Interviewer: A glycine in one of the target's strands offers its backbone directly to our 84-residue minibinder. The target is an acyl-CoA thioester hydrolase from Actinomycetes.

Target sequence: MDGETAYVPAGFSQELVVQWSDTDAAGHHHHTAIARFAEATEAAWMRALALPDYFGRAPRVRYEVDYLDRLFFGQSVRVTLRITHVGTSSLHFAFEVWALDDQGDPTVRAAAGKYVTVHASDATSSASPWPPLWRERLTAAADAPR

Starting binder: VNLNVMNPDVRARVEASVEETDDGYLVTVRLRGRRPARVVIILVSDDPPSLGIHVVDVEPDETVTLRFSRDGDRLRAEVVERRR

Folding the sequences together gives this model.
């Protein structure tokens, strides 16, 4: 199963910098830093799709990460995020975190993962369908033409 | 208006901006890097609600300008300028 011929959907990307709060006492990134990078990129993406009310309405219910290499304070990273499935009341994401060199080129993949969010239309509700306008925009982002 | 720029290549660094015009929007995309990239542009407007999607192949260090024009609830795009 060679990825050379596989079709890779377009994703949203953001550059971030490893901050002091992302590191532990040894100066290496804490495992929670990867979650911060993914969430910050998701937030930027949802703002770009004009879905600001998404936040607080889409708790993460499943999260899986492979930690592949270390990151250090001050390193630049590029986070890529894809929507792999738009369910009736859920979104499935895949993401990667790449370390960048001083020219902005990716050098190593520091982490890769996937996670699921579910729509909660208010603080007390269980999962509910995405509003139609939201679904239209999320689907466009997931299925963006090639 | 909200501009969403996506690409499948982690090596591609795409810079983009949007400017409102009389009948739509002008989107500028610049690719920084050594290889061409396929860039997907999604433009979302809420007043009135409109959605535009366009795919453009951009050459290294090229700047591409697209005009998105309103056509009902859609924004239709055309490339109006390319510079390197």
């Amino acid at each position: 199963m060679d990825g050379e011929t596989a079709y890779v959907p377009a994703g949203f990307s953001q550059e971030l910098v490893v901050q002091w709060s992302d590191t532990d006492a040894a100066g290496h990134h804490h495992h929670t830093a990867i979650a911060r990078f993914a969430e910050a990129t998701e937030a930027a993406w949802m703002r770009a799709l004009a879905l600001p009310d998404y936040f607080g309405r889409a708790p993460r219910v499943r999260y899986e990460v492979d930690y592949l290499d270390r990151l250090f304070f001050g390193q630049s990273v590029r986070v890529t995020l894809r929507i792999t499935h738009v369910g009736t009341s859920s979104l499935h994401f895949a993401f990667e975190v790449w370390a960048l060199d001083d020219q902005g080129d990716p050098t190593v993949r520091a982490a890769a993962g996937k996670y699921v969010t579910v729509h909660a239309s208010d603080a007390t509700s269980s999962a509910s369908p995405w509003p139609p306008l939201w679904r239209e925009r999320l689907t466009a982002a997931a299925d963006a033409p090639r | 208006v909200n501009l969403n720029v996506m690409n499948p290549d982690v090596r591609a660094r795409v810079e983009a901006s949007v400017e409102e015009t009389d009948d739509g929007y002008l989107v500028t995309v610049r690719l920084r890097g050594r290889r061409p990239a396929r860039v997907v542009i999604i433009l979302v407007s809420d007043d009135p609600p409109s959605l535009g999607i366009h795919v453009v192949d951009v050459e290294p260090d090229e700047t591409v300008t697209l005009r998105f024009s309103r056509d009902g609830d859609r924004l239709r795009a055309e490339v109006v300028e390319r510079r390197r």

How are mutations judged?

Designer: Structures and outcomes alike are computed, not measured. Each step mutates the baseline, the best binder so far, and is compared with it.

Interviewer: What does Val10Trp do in the binder's loop?

Designer: It is inferior by the score. Val10 nestles against target Arg78, Thr80, Trp98 and Pro106, its backbone hydrogen-bonded to Arg78. Tryptophan yields no reliable placement, perhaps because the spot is too tight for its rings.

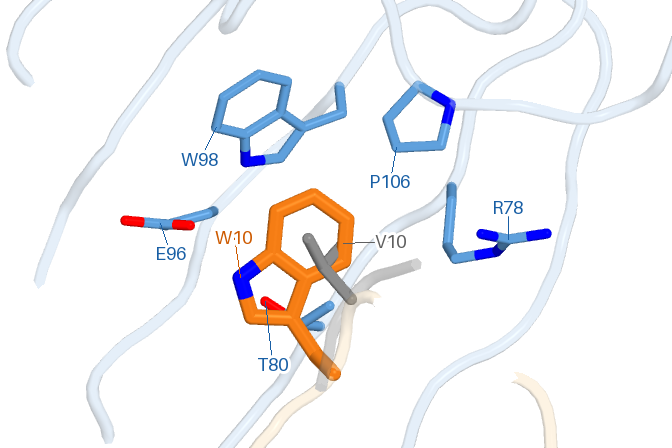
Val10Trp, with the old side chain gray, the new one orange, and target Arg78, Thr80, Trp98 and Pro106 blue. Here and below, any dashes link polar atoms that lie close in one sampled model; the discussion ignores those that don't recur across predictions.

Interviewer: And Asn7Arg, in the first strand?

Designer: The score rates it inferior. Asn7 pairs backbone to backbone with that target glycine, Gly11. Arginine could in principle do likewise, but its predicted position is uncertain. Its positive charge may be unwelcome near target Arg78.

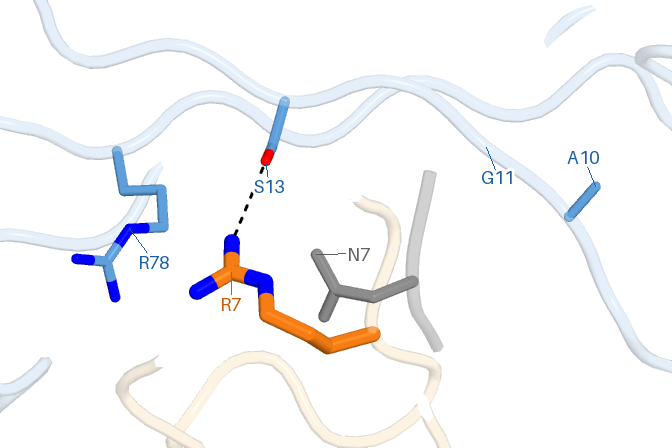
Asn7Arg beside target Ala10, Gly11, Ser13 and Arg78.

Interviewer: What about Pro8Asn, in the adjoining loop?

Designer: It is far superior by the score and becomes the baseline. Both residues only graze target Val8, Pro9 and Ala10, and binder Asn2 loses its contact with target Ala48, so the contacts don't explain the gain. Removing proline's rigid ring may relax the backbone.

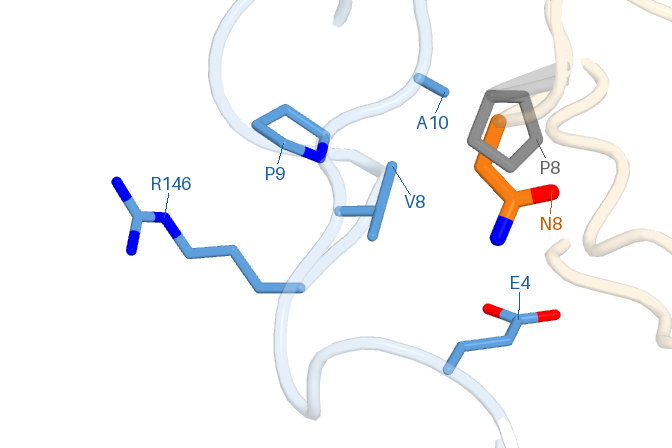
Pro8Asn with target Val8, Pro9 and Ala10.

Interviewer: How does Asn2Gln fare, early in the first strand?

Designer: By the score, it is far inferior. Asn2 hydrogen-bonds to the backbone of target Arg47 and rests on Ala50, whereas glutamine merely brushes that patch. The amide is the same, so the extra methylene probably carries it out of position.

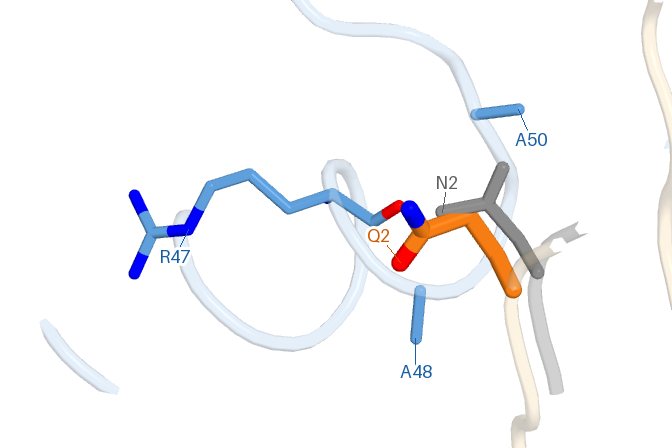
Asn2Gln near target Arg47, Ala48 and Ala50.

Interviewer: And Ile42Phe, in the fourth strand?

Designer: That step is far inferior. Both side chains lie against target Leu49, Ala140 and Ala141, but binder Asn2, Asn4 and Met6 lose contact with target Ala50, Leu49 and Ala141, respectively. The ring may prop the first strand away from the target.

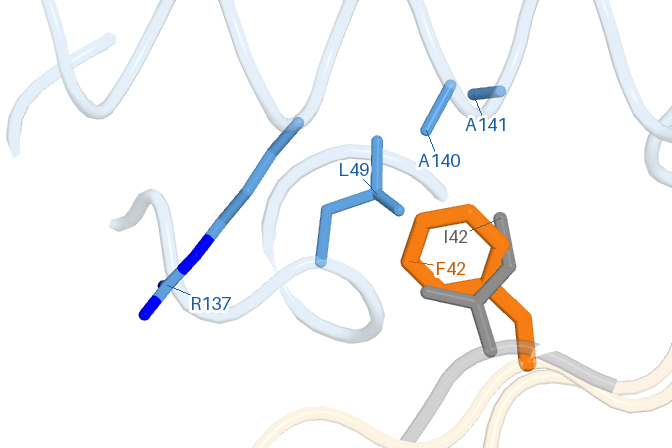
Ile42Phe among target Leu49, Arg137, Ala140 and Ala141.

Interviewer: What happens with Arg74Tyr, in the seventh strand?

Designer: The score finds it far inferior. Arg74 forms a salt bridge with target Glu136, while the tyrosine variant has no dependable arrangement. Losing that charge pairing is a plausible cause.

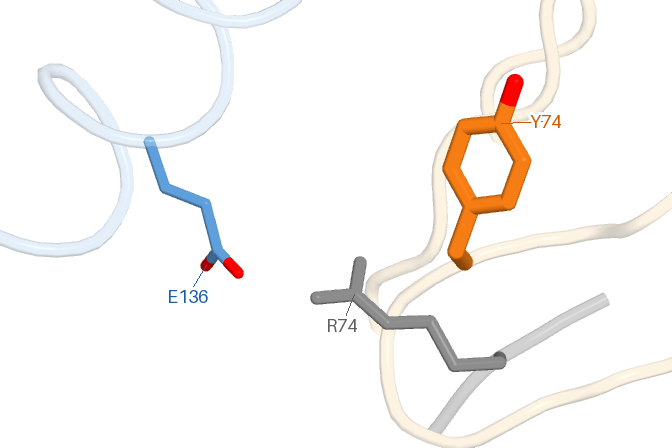
Arg74Tyr with target Glu136.

Interviewer: Back in the loop, what of Ala12Glu?

Designer: It too is far inferior. Ala12 only skims target Arg78, and glutamate cannot be placed with confidence. The contacts offer little explanation, though the loop may need a small residue here.

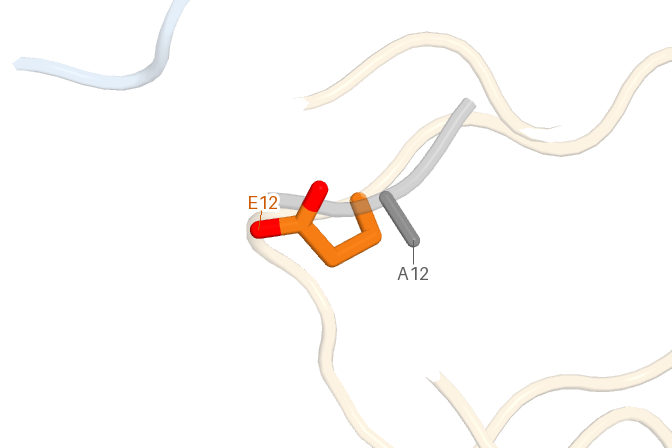
Ala12Glu, with no target residue close enough to be drawn.

Interviewer: How about Asn4Ala, in the first strand?

Designer: This one is superior by the score and joins Pro8Asn in the baseline. Alanine gives up a hydrogen bond to target Trp45 but still sits against Ala48 and Leu49. A methyl group may suit this nonpolar patch better than an amide, which is costly to strip of water.

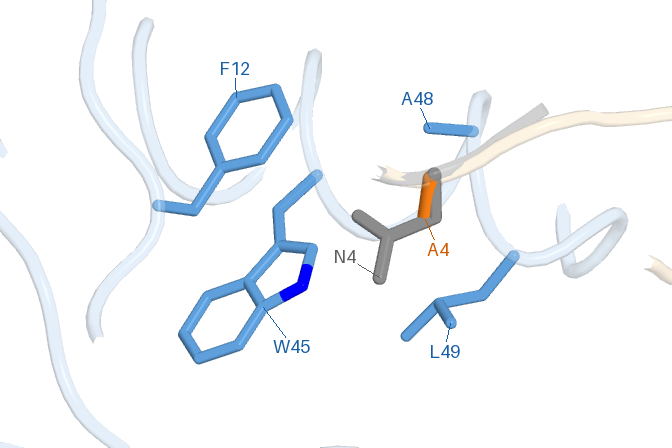
Asn4Ala beside target Phe12, Trp45, Ala48 and Leu49.

Interviewer: What does Val44Phe do in the fourth strand?

Designer: It comes out far inferior. Val44 fits against target Ala50 and Arg137, and phenylalanine leaves the predicted arrangement in doubt. There may be room only for a compact side chain.

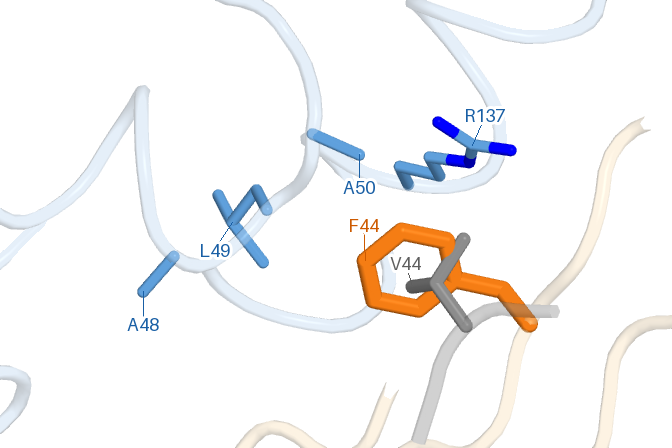
Val44Phe with target Ala48, Leu49, Ala50 and Arg137.

Interviewer: And Val44Glu?

Designer: Also far inferior by the score. Glutamate might seem a partner for target Arg137, yet no trustworthy fit replaces valine's packing. Both substitutes are longer and lack valine's strand-favoring beta branch, which suggests that shape matters here.

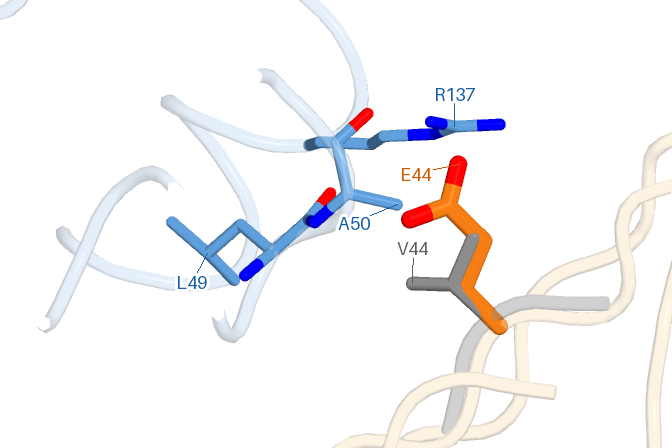
Val44Glu laid onto the earlier design's pose, with target Leu49, Ala50 and Arg137.

Interviewer: What about Asn2Glu?

Designer: The variant is far inferior, and its placement is unresolved. Charged glutamate cannot donate a hydrogen bond to target Arg47's backbone as asparagine can. It also shares glutamine's extra length, a possible problem for both.

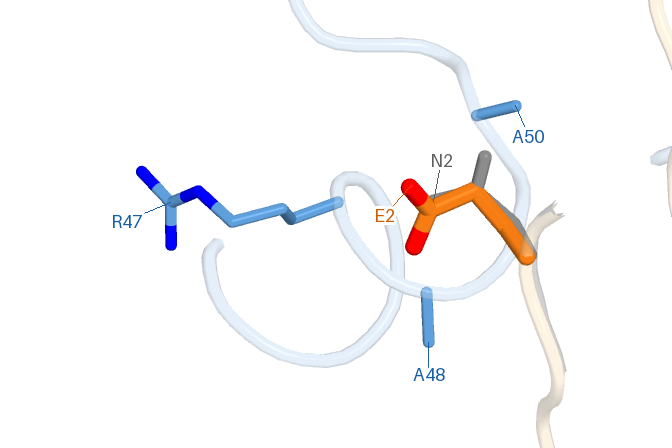
Asn2Glu laid onto the earlier design's pose, with target Arg47, Ala48 and Ala50.

Interviewer: How does Arg38Gln do, in the fourth strand?

Designer: It is about level by the score, so the baseline stays. Arginine's glancing contact with target Arg146 gives way to glutamine resting on Pro145. Binder Asn8 shifts from target Val8 to Pro145, while binder Asp9 and Val10 pick up target Tyr7 and Val8, respectively. These loop contacts seem interchangeable.

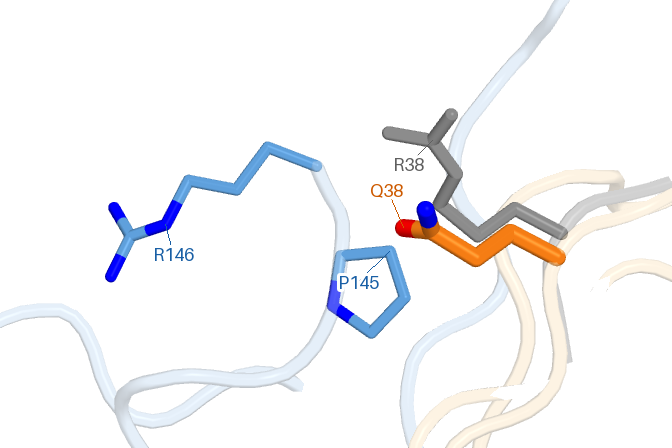
Arg38Gln near target Pro145 and Arg146.

Interviewer: And Val40Ala, along the same strand?

Designer: The score is essentially unchanged, and valine stays. Alanine keeps target Ala144 and trades Ala10 for Pro145, while binder Met6 and Asn8 lose contact with target Ala141 and Val8, respectively. Valine's extra bulk apparently adds little.

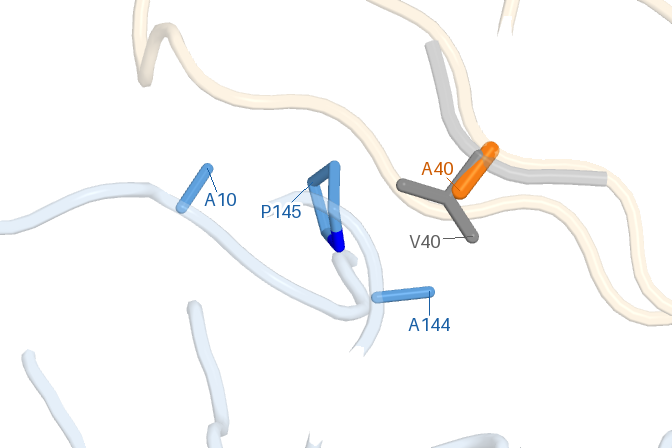
Val40Ala with target Ala10, Ala144 and Pro145.

Interviewer: What does Ile42Phe do now that the baseline carries Ala4?

Designer: Again it is far inferior. The ring keeps isoleucine's partners, but binder Ala4, Met6 and Asn8 lose target Leu49, Ala141 and Val8, respectively, although binder Asn2 gains target Ala48. In both backgrounds, the bulk appears to disturb neighboring packing.

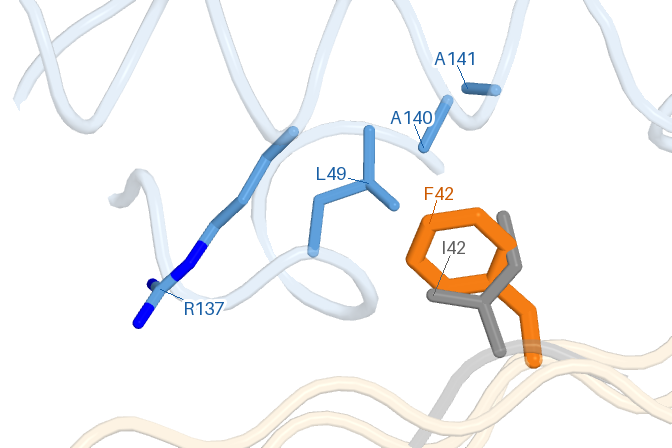
Ile42Phe beside target Leu49, Arg137, Ala140 and Ala141.

Interviewer: What about Asn7Trp?

Designer: The score rates it superior, and it enters the baseline. Tryptophan preserves the backbone bond to target Gly11 and adds packing against Ser13. Elsewhere, binder Arg74 regains its salt bridge with target Glu136, and binder Val40 loses target Ala144. Since arginine is inferior here, the benefit probably comes from a neutral, flat ring rather than size alone.

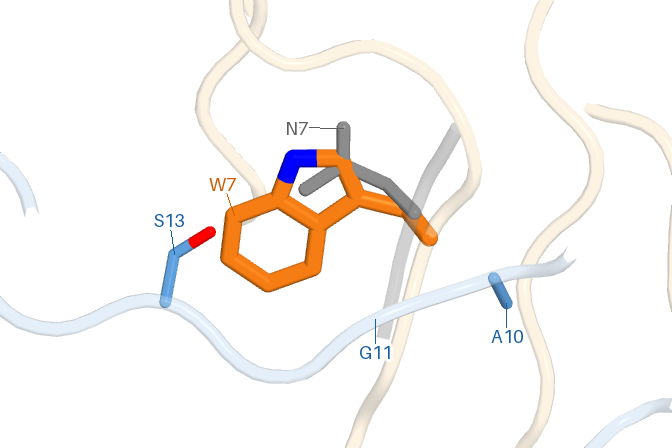
Asn7Trp with target Ala10, Gly11 and Ser13.

Interviewer: And Arg13Tyr, in the second strand?

Designer: It roughly ties with the baseline and is not kept. Arg13 makes a salt bridge to target Glu15 and a hydrogen bond to Gly104's backbone, but sits near the target's positive Arg78. Tyrosine instead leans on Arg78, so new packing and relieved repulsion may offset the lost bonds.

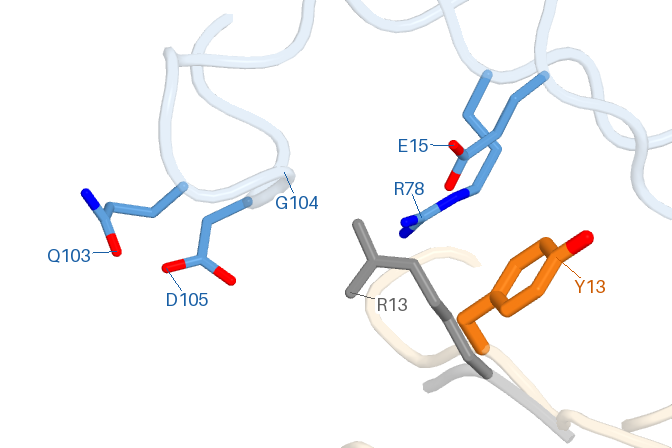
Arg13Tyr near target Glu15, Arg78 and Gly104.

Interviewer: Which design is best overall?

Designer: Asn4Ala+Asn7Trp+Pro8Asn, which is far superior to the start by the score and has a confidently predicted interface.

Its sequence: VNLAVMWNDVRARVEASVEETDDGYLVTVRLRGRRPARVVIILVSDDPPSLGIHVVDVEPDETVTLRFSRDGDRLRAEVVERRR

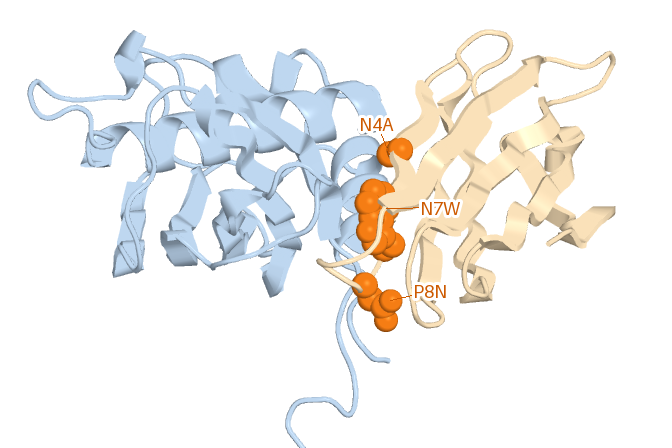
The whole final complex, with the target pale blue, the binder pale orange, and the side chains of Asn4Ala+Asn7Trp+Pro8Asn as orange spheres.

Interviewer: So what does this target want from a binder?

Designer: The predictions favor a close-fitting first strand: Asn2 reaching target Arg47's backbone, a small Ala4 against target Ala48 and Leu49, and an aromatic Trp7 pairing with target Gly11 while covering Ser13. Binder Met6 lies against target Phe12 and Trp45, though no step varies it. At binder position 8, asparagine is strongly preferred to proline.

They also favor compact, branched, nonpolar side chains at binder positions 10, 42 and 44, and arginine at 74 facing target Glu136. Binder positions 13, 38 and 40 each tolerate the one substitution tried. What they disfavor in the binder is aromatic bulk at 10, 42, 44 or 74, a longer side chain at 2, arginine at 7, and glutamate at 12 or 44, even with a target arginine nearby.